Side-chain chemistry at a nanobody interface with ATP synthase subunit epsilon

A protein surface that mixes hydrophobic and charged side chains poses a double problem: a binder must cover the greasy parts closely without stranding a charge away from water. The site considered here, on the epsilon subunit of F0F1 ATP synthase from Thermosipho, was of this kind, with aromatic and aliphatic residues on β-strands and lysines and acidic loop residues nearby. The binder was a nanobody (VHH) of 116 residues. All structures were predictions, and every effect on binding was estimated from those models rather than measured.

Target sequence: MRLKIYYPNGLYFDKEVDIVTVRTEVGEMGILKDRAPIIAKLKVDKVIAKKNDEKFEYIVDDGFLHCDGENVIIITEDVKDEINPHEYLGG

Starting nanobody: EVQLVESGGGLVQAGGSLRLFCAASGFPVSEYAVAWLRQAPGKRREWVALIFPTGIPVYADSVKDRFTISRDNAKNTVSLQMNSLKPEDTAIYFCARGHGGEFGLWGQGTQVTVSS

A model of the two together, with the target as the first chain:
């Protein structure tokens, strides 16, 4: 399935992935291919995507997710490169 | 008082074109993300297109290359040009203002019917 992350300055991420894990108002959600169509509000938290052994981590601000079974589209007010929580603990 | 009012819906034959308008009152459309969503009978509401405050548009794959969202700051409107319409585009189309990850302000909707 295809993950696209948009923010006000354009397209931030556009790759084929196997699973996307997001945090919504109602909890953590894993999204796989062929999921029923959904729109969900995202929390300010990590978005994790995996393709085989590759892992992509980003922090998204407020936004929403739209899934149509083949595409996952995240529209967020801001997105940043990974922030590793373990690095903050080393602080 | 803030409002969104949709217009421009109607009946059109498959392959035809239609342009929807969303008129905003009480706030500048340039300061918010504005989206078009649609709901077909018996289906969940789905997102169609969005324009960011920066003017950058985003589209659902089902309408990409057929629909164009645009904004007119002087008229305080957002529009949706719909080309190559299909019967599956039949729905009530809603304009919504996005802020803080929510669509908290909605219009009443405008019906689009595409005949086969």
């Amino acid at each position: 399935m295809r993950l696209k992350i948009y923010y006000p300055n354009g397209l931030y991420f556009d790759k084929e992935v196997d699973i996307v894990t997001v945090r919504t108002e109602v909890g953590e959600m894993g999204i796989l291919k062929d999921r029923a169509p959904i729109i969900a509000k995202l929390k300010v938290d990590k978005v994790i995507a995996k393709k085989n052994d590759e892992k992509f981590e980003y922090i998204v601000d407020d936004g929403f997710l739209h899934c149509d079974g083949e595409n996952v589209i995240i529209i967020t007010e801001d997105v940043k490169d990974e922030i590793n929580p373990h690095e903050y603990l080393g602080g | 008082e803030v409002q969104l009012v949709e217009s421009g819906g109607g009946l059109v034959q498959a392959g035809g074109s239609l342009r929807l308008f969303c008129a905003a009152s009480g706030f500048p459309v340039s300061e918010y993300a504005v989206a078009w969503l649609r709901q077909a009978p018996g289906k969940r509401r789905e997102w169609v297109a969005l324009i960011f405050p920066t003017g950058i548009p985003v589209y659902a794959d089902s309408v990409k290359d057929r629909f164009t969202i645009s904004r007119d700051n002087a008229k305080n409107t957002v529009s949706l040009q719909m080309n190559s319409l299909k019967p599956e585009d039949t729905a009530i189309y809603f304009c919504a203002r996005g802020h803080g990850g929510e669509f908290g302000l909605w219009g009443q909707g405008t019906q689009v019917t595409v005949s086969s």

Residues are numbered sequentially along each chain, not by an antibody scheme. In the starting model, the nanobody's framework residue W47 lay against target F64, H66, I73 and I75. Its CDR2 covered target I75 and the stretch from Y6 to G10, while its CDR3 reached target K41 and F64. Each mutant was made from, and compared with, the best design so far, called the reference.

Mutant 1. V58K was predicted to bind far worse than the starting design. In CDR2, V58 had rested against target Y6 and I75. The mutant gave no reliable pose, so its contacts were unknown, but a long, charged lysine was probably ill suited to a hydrophobic spot that a compact valine had filled.

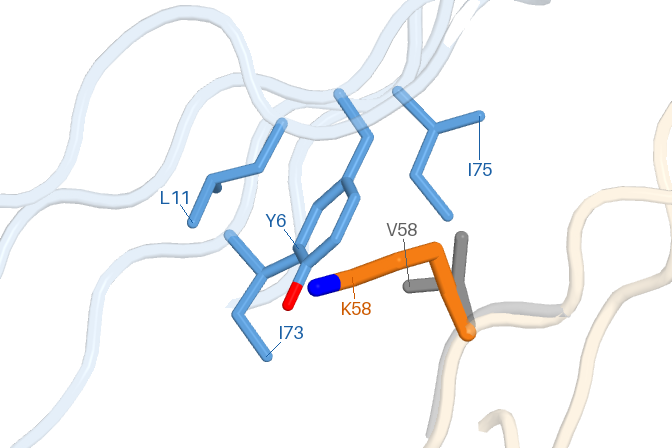
V58K laid onto the earlier design's pose, with the old side chain in gray, the new one in orange, and target Y6, L11, I73 and I75 in blue. These views use one predicted model apiece and draw its polar contacts as dashes; a bond that most other predictions lack is treated as absent in the text.

Mutant 2. F52Y came out behind in the prediction. The CDR2 phenylalanine had nestled against target Y6, Y7, P8 and I75, and with tyrosine the complex could not be modelled with confidence. Tyrosine adds only a hydroxyl, which suggested that the site had little room, or no polar partner, at the tip of the ring.

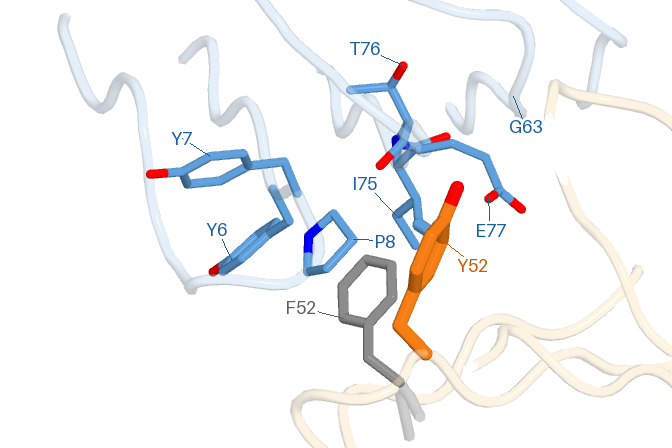
F52Y, shown with target Y6, Y7, P8, I75 and their neighbours.

Mutant 3. G101M was predicted to impair binding severely. This CDR3 glycine had only grazed target K41, D62, G63 and F64, and no dependable pose emerged for methionine. Glycine can sit very close to a surface and adopt backbone angles that other residues resist, so either crowding or loop strain could have been responsible.

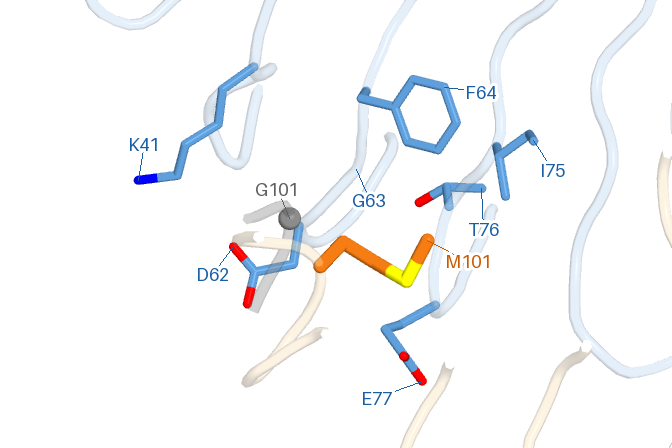
G101M, shown with target residues including K41, D62, G63 and F64.

Mutant 4. With F52W, predicted binding was much worse. Tryptophan kept aromatic character where the nanobody's phenylalanine had met target Y6, Y7, P8 and I75, yet the model could not place the binder reliably. An aromatic ring as such seemed insufficient, and the indole may simply have been too large.

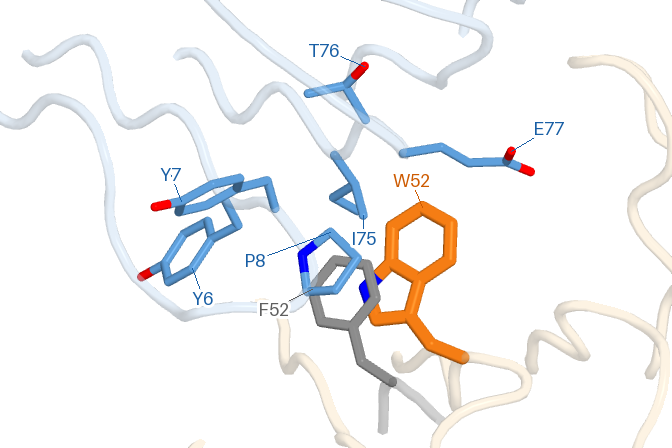
F52W, shown with target residues including Y6, Y7, P8 and I75.

Mutant 5. F52S fell far behind the reference in the prediction. Serine replaced the ring with a small polar group, and the pose again became uncertain. The likely cost was the loss of nonpolar contact with target Y6, Y7, P8 and I75.

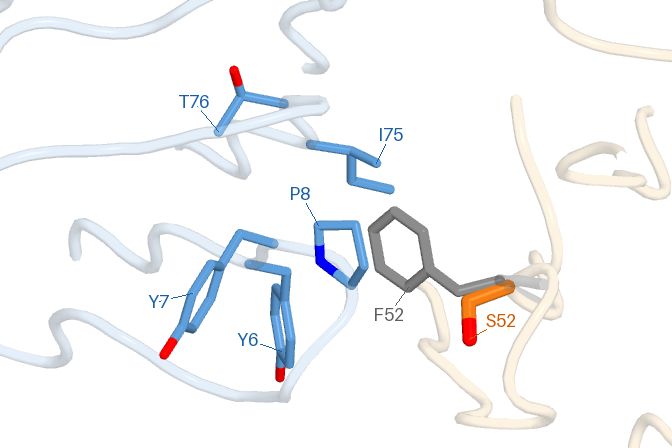
F52S laid onto the earlier design's pose, near target Y6, Y7, P8, I75 and T76.

Mutant 6. G100R was predicted to improve binding. The CDR3 glycine had made a backbone hydrogen bond to target K41, whereas arginine lay against target D62 instead. A side chain here could reach the acidic loop, where a positive charge was chemically reasonable, although the gain could have come from the added contact rather than the charge. This mutant became the reference.

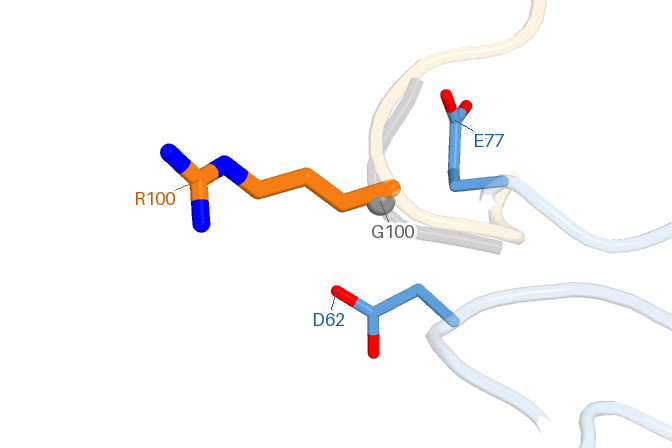
G100R, shown with target D62 and E77.

Mutant 7. E102S left predicted binding about the same. At the start, CDR3 residue E102 had formed a salt bridge with target K41, but in the current reference it merely lay against that lysine and sat near the like charge of target E25. Serine scarcely reached K41. Lost contact and relieved repulsion may have cancelled, or the glutamate may have contributed little. The substitution was not kept.

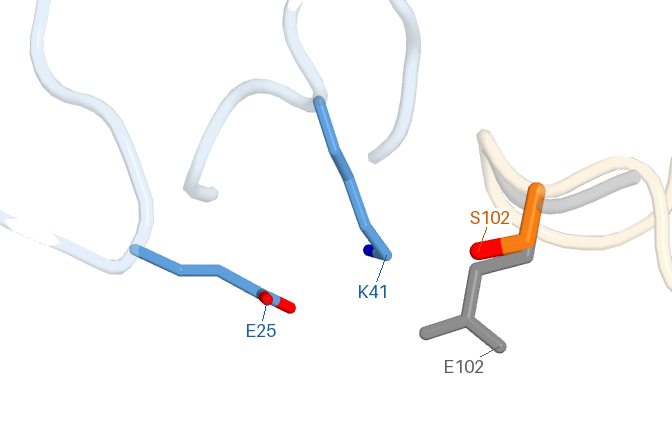
E102S, shown with target E25 and K41.

Mutant 8. F52A was predicted to be very harmful. A methyl group could hardly cover target Y6, Y7, P8 and I75 as the phenyl ring had, and no trustworthy pose was found. Since alanine is nonpolar, the earlier result with serine was unlikely to reflect polarity alone. With both larger and smaller residues behind, this position appeared to need the particular shape of phenylalanine.

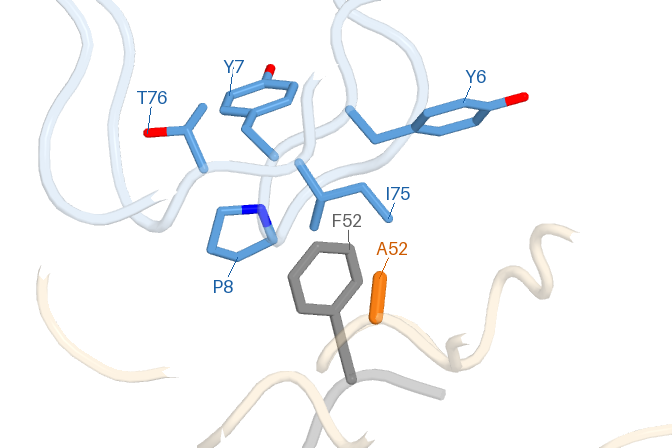
F52A, shown with target Y6, Y7, P8, I75 and T76.

Mutant 9. T54D was predicted to bind worse. In CDR2, T54 had both touched target P8 and hydrogen-bonded to its backbone. The aspartate mutant had no convincing pose. A threonine hydroxyl can donate a hydrogen bond to a backbone carbonyl and a carboxylate cannot, which offered a plausible part of the explanation.

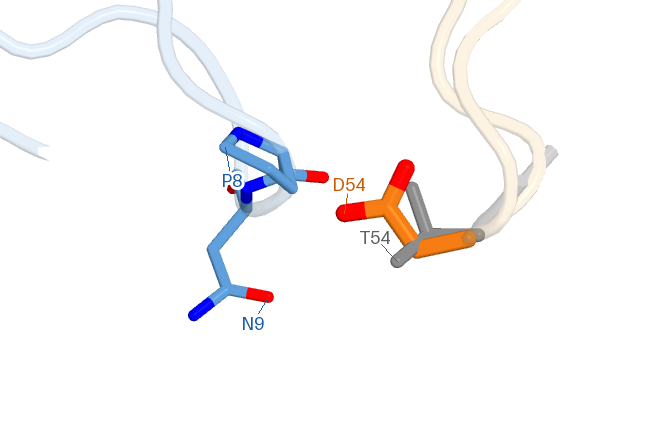
T54D laid onto the earlier design's pose, near target P8 and N9.

Mutant 10. T54S came out behind the reference in the prediction. Serine retained a hydroxyl, but it bonded to target E77 instead of P8, and the pose shifted. Binder R44 gained contact with target P37, while binder L50 lost target F64 and binder D61 lost its hydrogen bond and packing with target N71. The threonine methyl may have helped to hold the hydroxyl, and with it the loop, against P8.

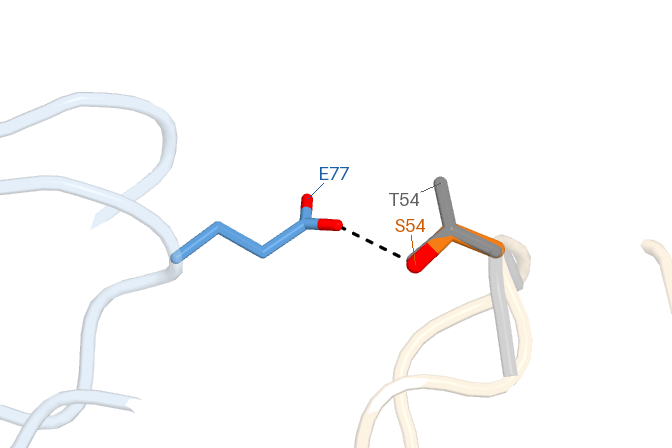
T54S with the old binder laid onto the new pose, near target E77.

Mutant 11. F103I was predicted to impair binding. In CDR3, F103 had leaned on target F64. The mutant adopted a different pose, in which isoleucine only brushed target I39. A branched aliphatic group apparently could not replace the contact between two rings, though the changed pose made a purely local explanation uncertain.

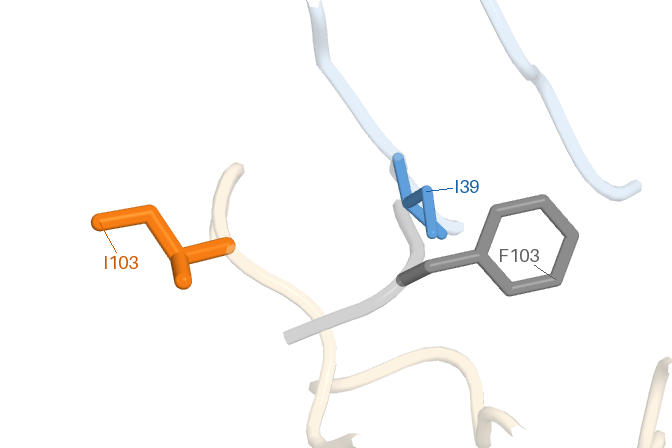
F103I with the old binder laid onto the new pose, near target I39.

Mutant 12. E102W came out ahead in the prediction. Where glutamate had touched target K41 and sat near target E25, tryptophan spread across target I39, K41 and F64. Serine had also removed the negative charge, without benefit, so the gain probably came from the broad indole covering hydrophobic surface, perhaps including the aliphatic stem of the lysine. The new reference carried G100R+E102W.

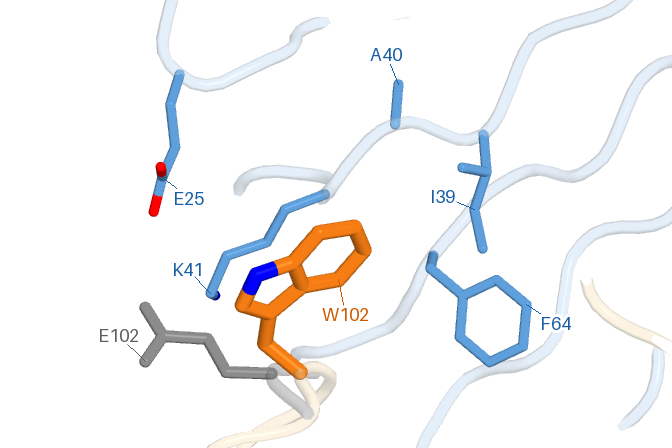
E102W, shown with target E25, I39, A40, K41 and F64.

Mutant 13. W102V was predicted to bind far worse. Valine kept the contact with target K41 but gave up those with I39 and F64. Hydrophobicity alone was evidently not enough, and the side chain seemed to need the size to span all of this patch.

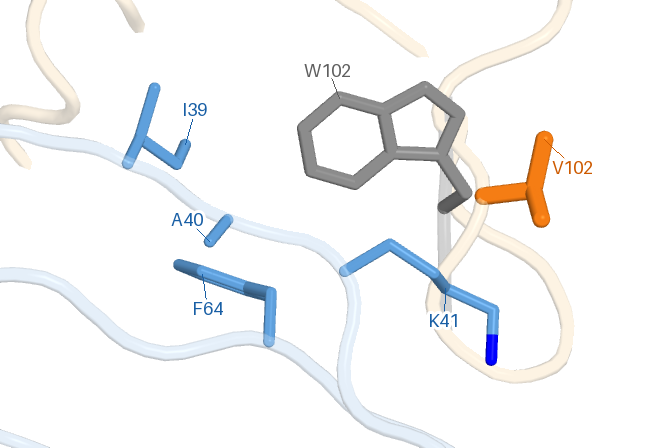
W102V, shown with target I39, A40, K41 and F64.

Mutant 14. R100H was predicted to be harmless, with no clear gain either. In the current reference, the nanobody's R100 both lay against target D62 and formed a salt bridge with it, while histidine made only glancing contact with target K41, D62 and E77. The salt bridge therefore appeared dispensable, and the contacts did not explain why histidine did as well. Arginine was retained.

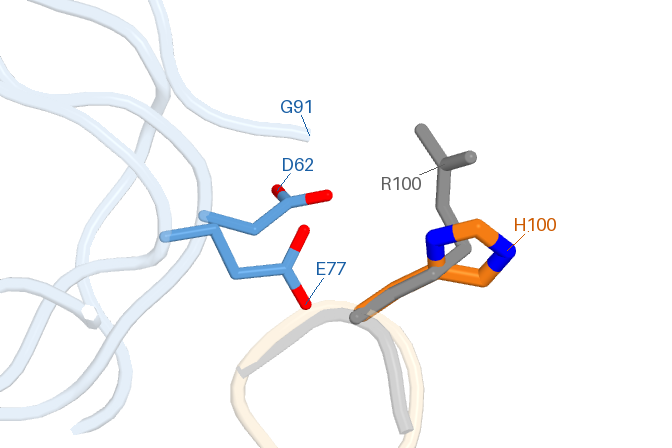
R100H, shown with target D62, E77 and G91.

Mutant 15. G101T was predicted to be strongly harmful. The glycine had skimmed target K41, D62, G63, F64 and E77, but threonine stayed near only D62. Binder R100 gained a backbone hydrogen bond to target D62 and binder F103 gained contact with target I39, which suggested that CDR3 had rearranged. Together with the methionine result, this implied that the loop needed glycine to lie close to the target.

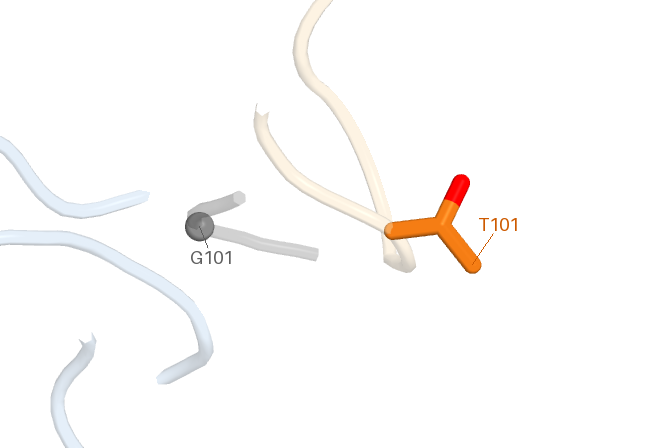
G101T with the old binder laid onto the new pose, where no target residue was close enough to be drawn.

Mutant 16. L50Y was predicted to be helpful. In CDR2, tyrosine touched the same target residues as leucine had, F64 and I75, while binder I56 lost its contacts with target N9 and G10. The larger, flat ring may have fitted the hydrophobic strands better, but the contacts alone did not account for the gain. The reference became L50Y+G100R+E102W.

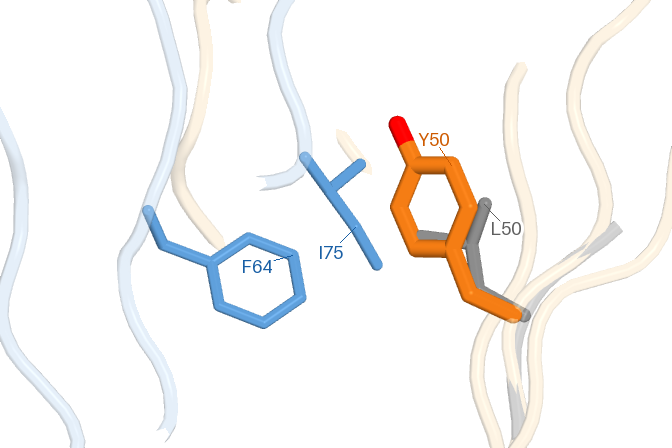
L50Y, shown with target F64 and I75.

Mutant 17. T54D, made this time in the updated reference, came out far behind in the prediction. The nanobody's T54 had still held its contact and hydrogen bond with target P8, and aspartate again left the pose unresolved. The gains elsewhere had apparently not made this position any more tolerant.

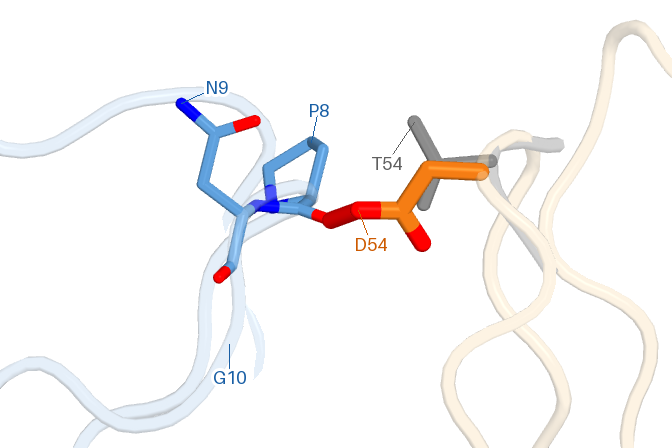
T54D, shown with target P8, N9 and G10.

Mutant 18. V58M was predicted to impair binding greatly. Methionine replaced the valine that had sat against target Y6 and I75, and no reliable complex was obtained. It is uncharged but, like lysine, long and flexible, so the shared problem at this position was more likely shape than charge alone.

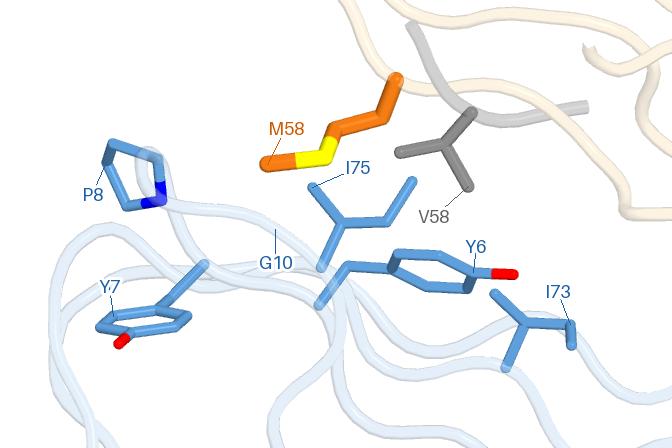
V58M, shown with target residues including Y6, I73 and I75.

The best design overall was L50Y+G100R+E102W. It was predicted to bind far better than the starting nanobody, and its interface was modelled with confidence.

Final nanobody: EVQLVESGGGLVQAGGSLRLFCAASGFPVSEYAVAWLRQAPGKRREWVAYIFPTGIPVYADSVKDRFTISRDNAKNTVSLQMNSLKPEDTAIYFCARGHRGWFGLWGQGTQVTVSS

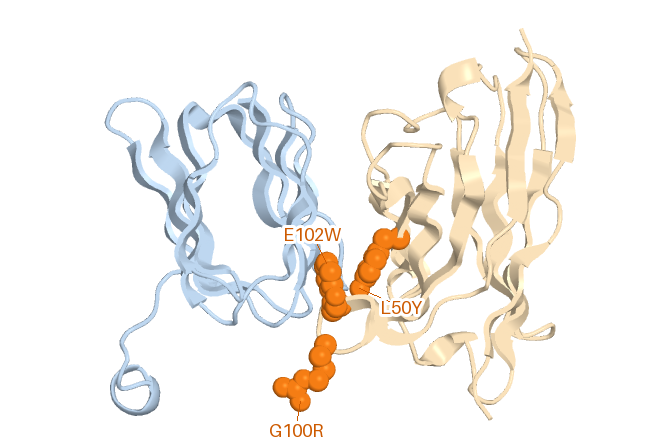
The whole final complex, with the target in pale blue, the binder in pale orange and the side chains that differ from the start as orange spheres.

For this target, the predictions favored close, largely aromatic coverage of the hydrophobic strands around F64 and I75. On the binder, that meant tyrosine over leucine at position 50, phenylalanine at 103, and a broad tryptophan at 102 reaching target I39, A40, K41 and F64. Binder W47 also covered this surface, though it was never varied. Near target Y6 to P8, the models favored an exact fit from the binder: phenylalanine at 52, a compact valine at 58, and threonine at 54 bonded to the backbone of target P8. In CDR3 they favored glycine at 101, and arginine or histidine at 100 beside target D62 and E77. The changes to avoid, by the same predictions, were a larger or smaller residue at 52, a long one at 58, aspartate or serine at 54, added bulk at 101, and smaller aliphatic residues in place of the rings at 102 and 103.